The target is an antibiotic biosynthesis monooxygenase from Gammaproteobacteria.

Target sequence: MIKVIIERFVAESLESTYLNYMQETMQELSKFPGYVKGYSLQDKHDSRHFIVISNWKAECHWDKWLHSNERRAVIDRIQPLLDGPEKHTILEIPNQ

Starting binder: SAHRRRRSLRERADAIIRQGEKIIRYAEEKQRGDPVLRSLVNELKDLVRRLKELRRRGANSEARRREIERLIREVRRLMPEILDEAPRQSRRSQ

Modelled complex:
Amino acid sequence: MIKVIIERFVAESLESTYLNYMQETMQELSKFPGYVKGYSLQDKHDSRHFIVISNWKAECHWDKWLHSNERRAVIDRIQPLLDGPEKHTILEIPNQ
Amino acid sequence: SAHRRRRSLRERADAIIRQGEKIIRYAEEKQRGDPVLRSLVNELKDLVRRLKELRRRGANSEARRREIERLIREVRRLMPEILDEAPRQSRRSQ
Repeated sequence: MIKVIIERFVAESLESTYLNYMQETMQELSKFPGYVKGYSLQDKHDSRHFIVISNWKAECHWDKWLHSNERRAVIDRIQPLLDGPEKHTILEIPNQ
Repeated sequence: SAHRRRRSLRERADAIIRQGEKIIRYAEEKQRGDPVLRSLVNELKDLVRRLKELRRRGANSEARRREIERLIREVRRLMPEILDEAPRQSRRSQ
């Protein structure tokens, strides 16, 4: 079990577009092998700051998703919305 | 409300130009045979070009400041429209 945290800052005025797109992204993600569970969250104190939390059975499944055509298609549309690069943090789940 | 200048008009124009150019690059890669998307992209290119031109000339009058602000608003309005159109055309990669 691993947990992946993605942080994104969306350009001002594009937050609604990002939210709409992320609904489709989470639907595609939920079908991907090795995906367990996840959330797309927005910072209550900075509406442009978004966090995706996802759990995977193993890092190899995350790695396959990260390099997949499915991910590329849905993430490619997000990059023009971002104000800077997204950040990834890969974590082990301590004691299930 | 707060049109407080935490950023100058020039800084806001620079930011929206940069954002607009990102959207143009993204949409140009996705606009194969889509005359609606091409028309929207051409409109955004024109807005960005006009904004760059006014920035180069300088905002030395209230009329020029108002025109720069108007162009910024038009770019902001147009960017989501392009993004909504582009996903419908973007790809058949499987």

Every structure here is computed rather than measured, as is every verdict on whether a swap strengthens binding, weakens it or leaves it alone.

## Variant 1: positions 23 and 26

Binder Ile23 goes to Trp and Tyr26 to Glu. The modelled interface deteriorates sharply, so the starting design remains the running best. Both original residues rest against target Pro80, and Tyr26 also against target Asp76. The variant has no reliable placement. Tryptophan may be too bulky, or glutamate may be repelled by Asp76.

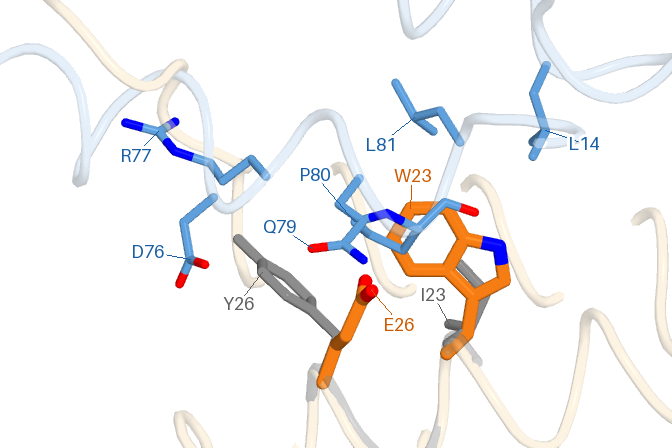
Tyr26 to Glu and Ile23 to Trp laid onto the earlier pose near target Asp76 and Pro80, with old side chains gray, new ones orange and target residues blue. In every panel, a dashed line is a polar contact in that particular model; some don't hold up in repeat predictions, and the text doesn't count them.

## Variant 2: positions 3 and 4

His3 and Arg4, in the binder's opening loop, each go to Ser. The modelled interaction holds level, and neither swap is kept. The old side chains have no lasting hold on the target, so there is probably little to lose. Ser3 only grazes target Arg48, and Ser4 stays free.

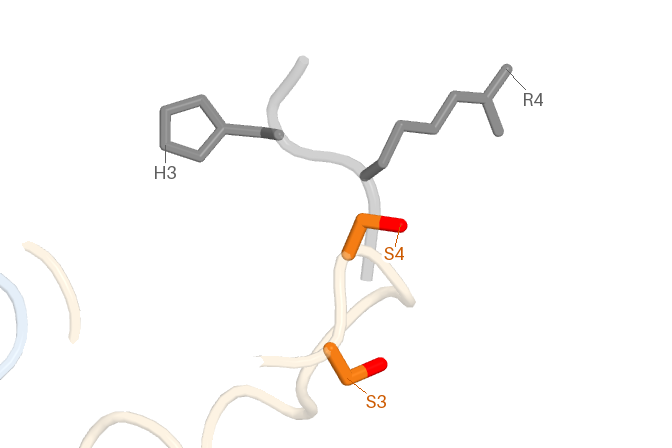
His3 to Ser and Arg4 to Ser, with the old binder laid onto the new pose.

## Variant 3: positions 22 and 83

The binder takes Lys22 to Ser and Leu83 to Phe. The modelled interface is essentially unchanged, and the running best stands. Phenylalanine retains leucine's contact with target Pro80 and Leu81 and extends to Leu14, Thr17 and Tyr21. However, Ser22 lacks lysine's hydrogen bond to the target Leu82 backbone, and the binder shifts, parting its Lys30 from target Asp76. Gains and losses may cancel.

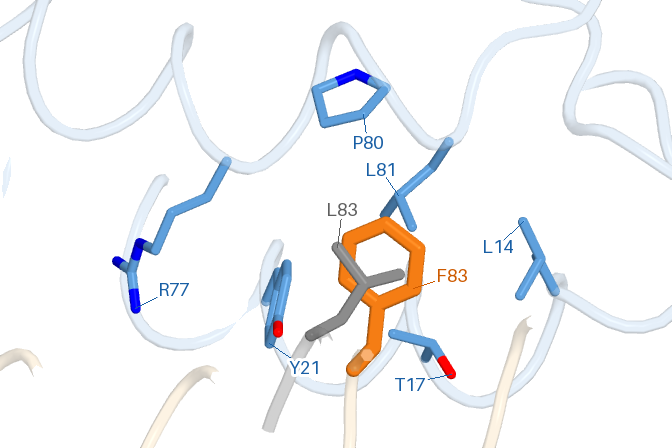
Leu83 to Phe among target Leu14, Thr17, Tyr21, Pro80 and Leu81.

## Variant 4: positions 19 and 23

In the binder's first helix, Gln19 goes to Asn and Ile23 to Val. The modelled interaction gets much stronger, making this the running best. Gln19 lies against target Ala11 and Leu14 and hydrogen-bonds to the Pro80 backbone. The shorter Asn19 gives up that packing but bonds to the backbone of both Pro80 and Leu82, while Val23 only brushes Pro80. Binder Arg7 also pairs with target Asp83. A compact amide plausibly suits this exposed backbone, though neither swap is tested alone.

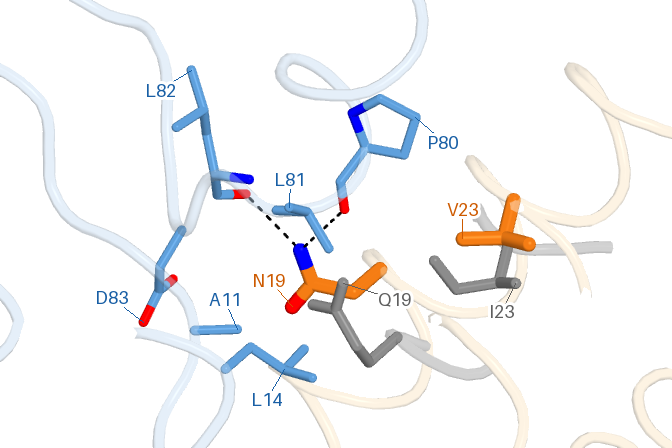
Gln19 to Asn and Ile23 to Val beside target Ala11, Leu14, Pro80 and Leu82.

## Variant 5: positions 22, 76 and 87

Binder Lys22 goes to Val, Arg76 to Asn and Pro87 to Gln. A large deterioration of the modelled interface follows, and all are dropped. In the running best, Lys22 engages target Pro80 and the Leu82 backbone, Arg76 forms a salt bridge with target Glu12, and Pro87 skims target Arg77. With no dependable pose for the variant, the damage cannot be traced to one swap.

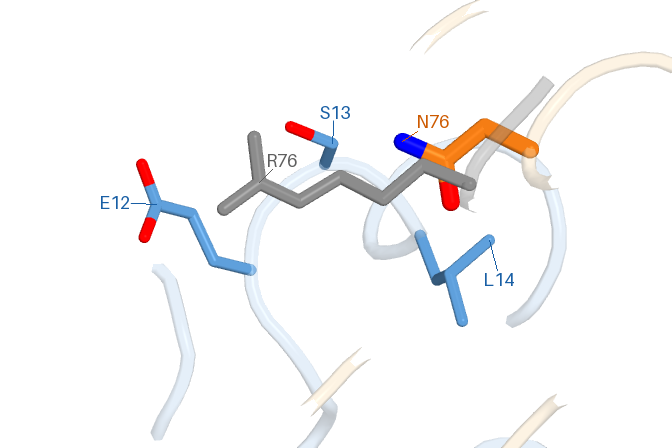
Arg76 to Asn near target Glu12, Ser13 and Leu14.

## Variant 6: positions 3 and 84

This variant combines binder His3 to Ser with Asp84 to Ala. The modelled interaction gets weaker, so the running best stays. His3, which by now reaches target Phe9, Arg48 and Asp83, gives way to a serine with no stable partner. In the third helix, binder Asp84 hydrogen-bonds to target Tyr21, which alanine's methyl group cannot do. Either loss could matter.

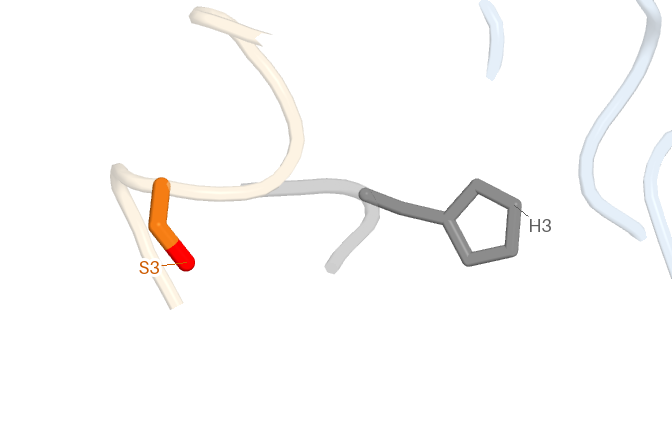
His3 to Ser, with the old binder laid onto the new pose.

## Variant 7: positions 76 and 87

In the binder's third helix, Arg76 goes to Gly and Pro87 to Asp. The modelled interface improves, and both swaps enter the running best. Glycine surrenders the salt bridge to target Glu12 and lies only loosely by Ser13 and Leu14. Asp87 turns proline's faint contact with target Arg77 into a salt bridge, and binder Tyr26 regains contact with target Pro80. The new charge pair is a plausible cause, although removing a mid-helix proline could also help.

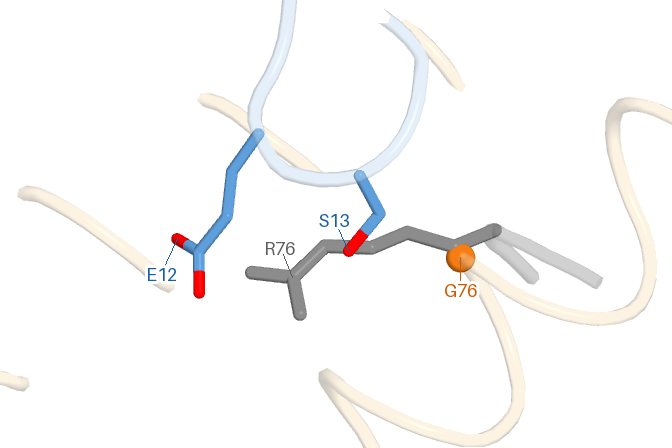
Arg76 to Gly next to target Glu12 and Ser13.

## Variant 8: positions 12, 26 and 84

The swaps are binder Arg12 to Lys, Tyr26 to Glu and Asp84 to Glu. The modelled interaction gets far weaker, and none is retained. Beforehand, Arg12 pairs with target Glu12, Tyr26 covers target Asp76, Arg77 and Pro80, and Asp84 bonds to target Tyr21. Afterwards no credible pose emerges. Because the swaps at 12 and 84 preserve charge, suspicion falls on the lost aromatic ring, as in variant 1.

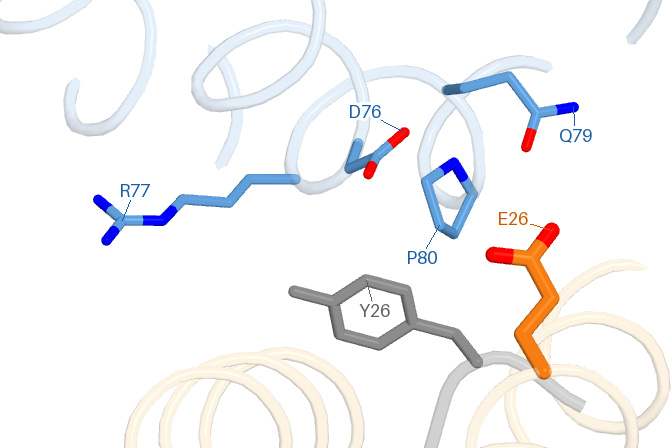
Tyr26 to Glu by target Asp76, Arg77 and Pro80.

## Variant 9: positions 3 and 19

Binder His3 goes to Asn and Asn19 to Lys. The modelled interface deteriorates greatly, leaving the running best in place. Position 3 is unengaged before and after. Lys19 keeps the bonds to the target Pro80 and Leu82 backbone and adds a salt bridge with target Asp83, but binder Arg7 and Arg18 both lose theirs to that aspartate. Lysine may simply displace existing partners, though the contacts do not fully explain so large a drop.

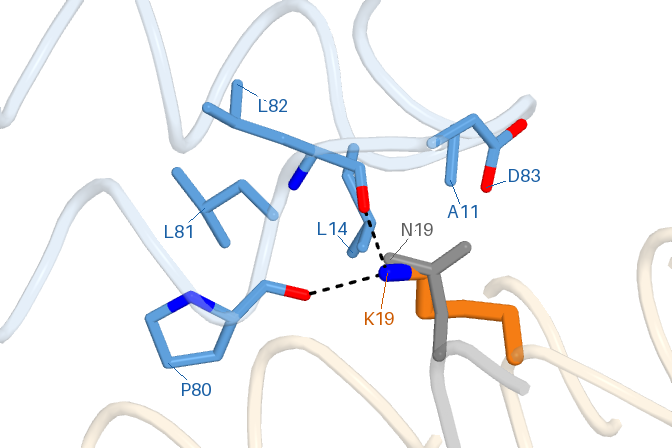
Asn19 to Lys near target Pro80, Leu82 and Asp83.

## Variant 10: positions 4 and 72

With binder Arg4 to Lys and Ile72 to Asp, the modelled interaction gets much weaker, and the variant is set aside. Lysine, like arginine, only grazes target Asp46. Ile72 has slight contact with target Glu12, and Asp72 has no steady contact. Such small differences do not account for the result. An acid near Glu12, or a destabilized binder helix, might.

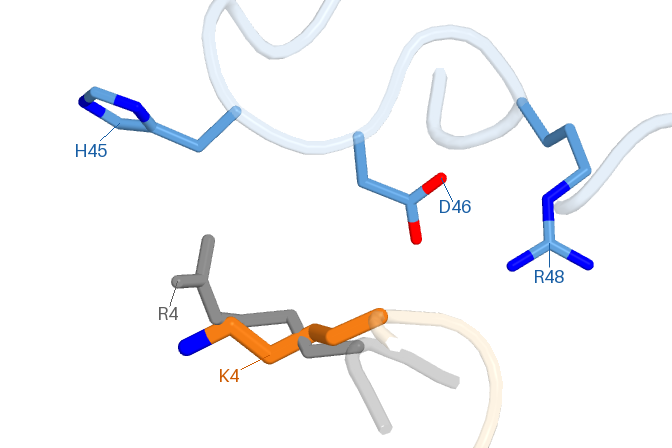
Arg4 to Lys near target His45, Asp46 and Arg48.

## Variant 11: positions 3, 16 and 90

Binder His3 goes to Ser, Ile16 to Lys and Ser90 to Ala. The result is an improved modelled interface and a new running best. Where isoleucine hardly reaches target Glu12, Lys16 hydrogen-bonds to its backbone, placing a positive charge by an acidic loop residue. Positions 3 and 90 stay uninvolved, which makes Lys16 the likeliest contributor, without isolating it. Elsewhere, binder Val23 settles on target Pro80, while binder Lys22 loses its bond to target Leu82.

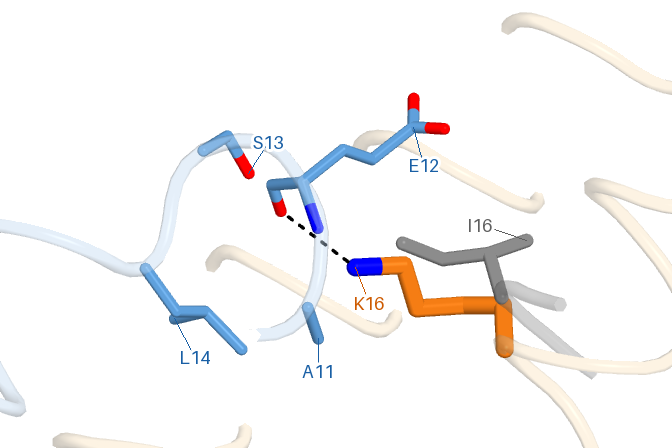
Ile16 to Lys beside target Ala11, Glu12, Ser13 and Leu14.

## Variant 12: positions 12, 26 and 72

Here binder Arg12 goes to Phe, Tyr26 to Gln and Ile72 to Val. The modelled interface deteriorates severely, and the swaps are discarded. The variant cannot be placed with confidence. Phenylalanine cannot reproduce the salt bridge to target Glu12, and glutamine lacks the ring that lies over target Asp76 and Arg77. Ile72 has little contact to lose. Even a neutral replacement for Tyr26 accompanies a collapse, though again alongside other swaps.

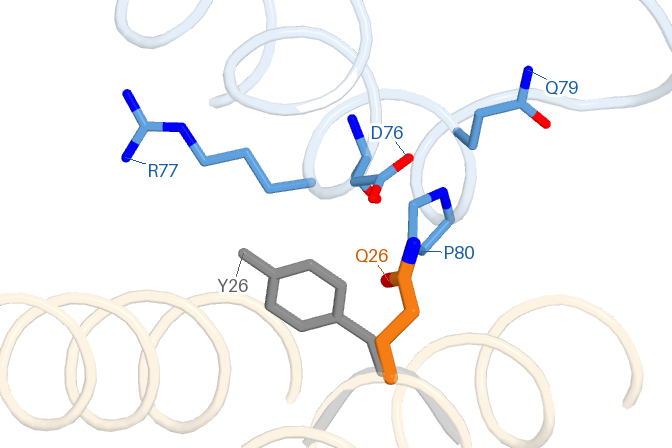
Tyr26 to Gln laid onto the earlier pose near target Asp76, Arg77 and Pro80.

## Variant 13: positions 19 and 84

Binder Asn19 goes to Thr and Asp84 to Ala. These swaps weaken the modelled interaction and are not carried forward. Threonine leans on target Ala11 instead of bonding to the Pro80 and Leu82 backbone, and Ala84 again forfeits the hydrogen bond to target Tyr21. The pose moves, taking binder Leu83 off Tyr21. These polar anchors may help hold the neighboring packing in register.

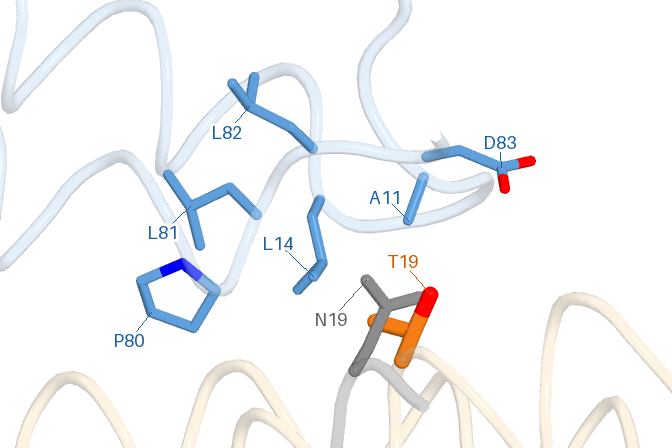
Asn19 to Thr near target Ala11, Pro80 and Leu82.

## Variant 14: positions 4, 15 and 19

The binder receives Arg4 to Ala, Ala15 to His and Asn19 to Ile. The modelled interaction becomes far weaker, so the running best is unchanged. His15 outreaches alanine, hydrogen-bonding to target Asp83 and the Glu12 backbone. But Ala4 loses arginine's contact with target Phe9, and Ile19 packs against target Ala11 and Asp83 without asparagine's backbone bonds. As the binder shifts, its Arg7 and Arg12 lose salt bridges to target Asp83 and Glu12, respectively. The new contacts apparently cannot compensate.

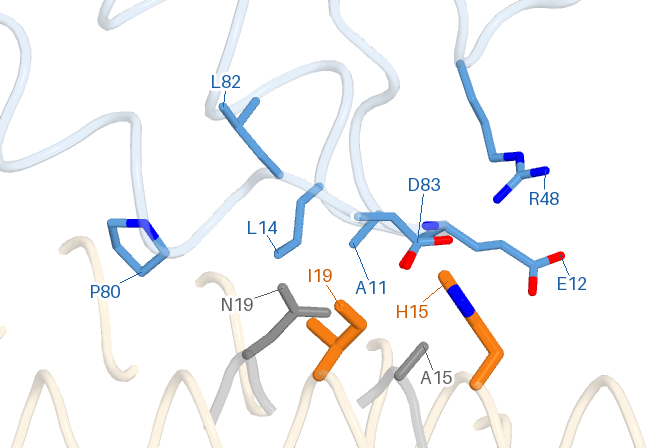
Asn19 to Ile and Ala15 to His among target Ala11, Glu12, Leu82 and Asp83.

## Variant 15: positions 79 and 80

Binder Met79 goes to Gln and Pro80 to Val. The modelled interface neither improves nor deteriorates appreciably, and the swaps are left behind. Glutamine rests on target Leu14 as methionine does, while valine makes lighter contact with target Leu14 and Thr17 than proline. This part of the interface seems fairly tolerant.

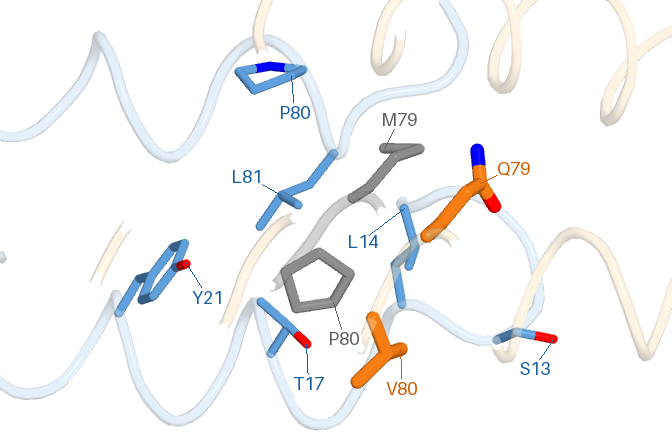
Pro80 to Val and Met79 to Gln by target Ser13, Leu14 and Thr17.

## Variant 16: positions 1 and 84

Binder Ser1 goes to Asn and Asp84 to Ala. The modelled interface deteriorates markedly, and neither is adopted. Position 1 has no steady partner in either form. Ala84 lacks the bond to target Tyr21, and binder Asn19 and Val23 lose their hold on target Pro80. Every variant with Ala84 fares worse, pointing to the missing bond, though that does not explain why this drop is larger.

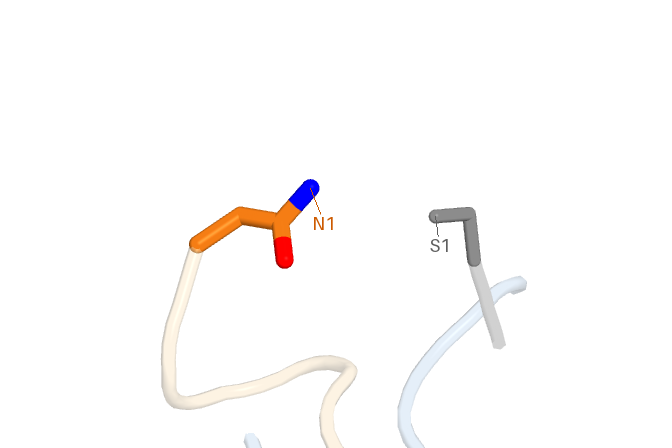
Ser1 to Asn, with the old binder laid onto the new pose.

## Variant 17: positions 22, 72 and 83

Binder Lys22 goes to Ser, Ile72 to Tyr and Leu83 to Gln. The modelled interaction weakens drastically, and the running best stands. No trustworthy pose is found. In the running best, Lys22 lies along target Gln79 and Pro80, Ile72 skims target Glu12, and Leu83 nestles against target Tyr21, Arg77 and Leu81. Since Ser22 is tolerated alongside Phe83 in variant 3, polar glutamine in this largely nonpolar site is a reasonable suspect, though bulky Tyr72 may contribute.

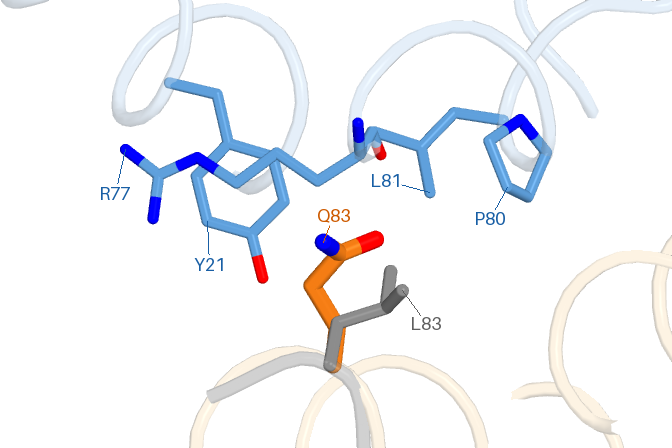
Leu83 to Gln laid onto the earlier pose among target Tyr21, Arg77, Pro80 and Leu81.

## The resulting design

The overall best is variant 11, whose modelled interaction is much stronger than the starting binder's. It carries His3 to Ser, Ile16 to Lys, Gln19 to Asn, Ile23 to Val, Arg76 to Gly, Pro87 to Asp and Ser90 to Ala.

Final binder: SASRRRRSLRERADAKIRNGEKVIRYAEEKQRGDPVLRSLVNELKDLVRRLKELRRRGANSEARRREIERLIREVGRLMPEILDEADRQARRSQ

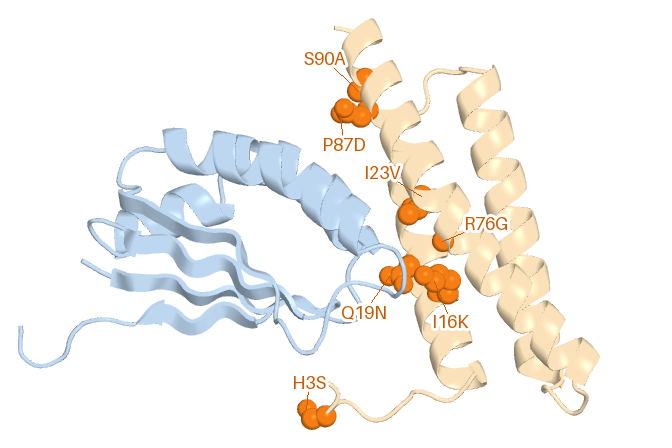
The whole final complex, with the target pale blue, the binder pale orange and side chains that differ from the start as orange spheres.

## What the target wants

The predictions favor two binder helices that combine nonpolar packing with well-placed polar anchors, although each preference is inferred from swaps made in combination. On the first helix, they favor a short amide at 19 for the backbone of target Pro80 and Leu82, a compact hydrophobic residue at 23 against Pro80, and tyrosine at 26 over target Asp76 and Arg77. Basic residues at binder 7, 12 and 16 suit target Glu12, with Arg7 also reaching Asp83.

On the third helix, they favor a hydrophobic side chain at 83 against target Tyr21 and Leu81, aspartate at 84 to bond with Tyr21, and an acid at 87 opposite target Arg77. Binder positions 79 and 80 cover target Leu14 with some latitude, and 76 need not be arginine.

The predictions argue against replacing binder Tyr26 with glutamate or glutamine, trading Asn19 for lysine, threonine or isoleucine, trimming Asp84 to alanine, or putting glutamine at 83. They also warn against added contacts that come at the expense of established hydrogen bonds and salt bridges.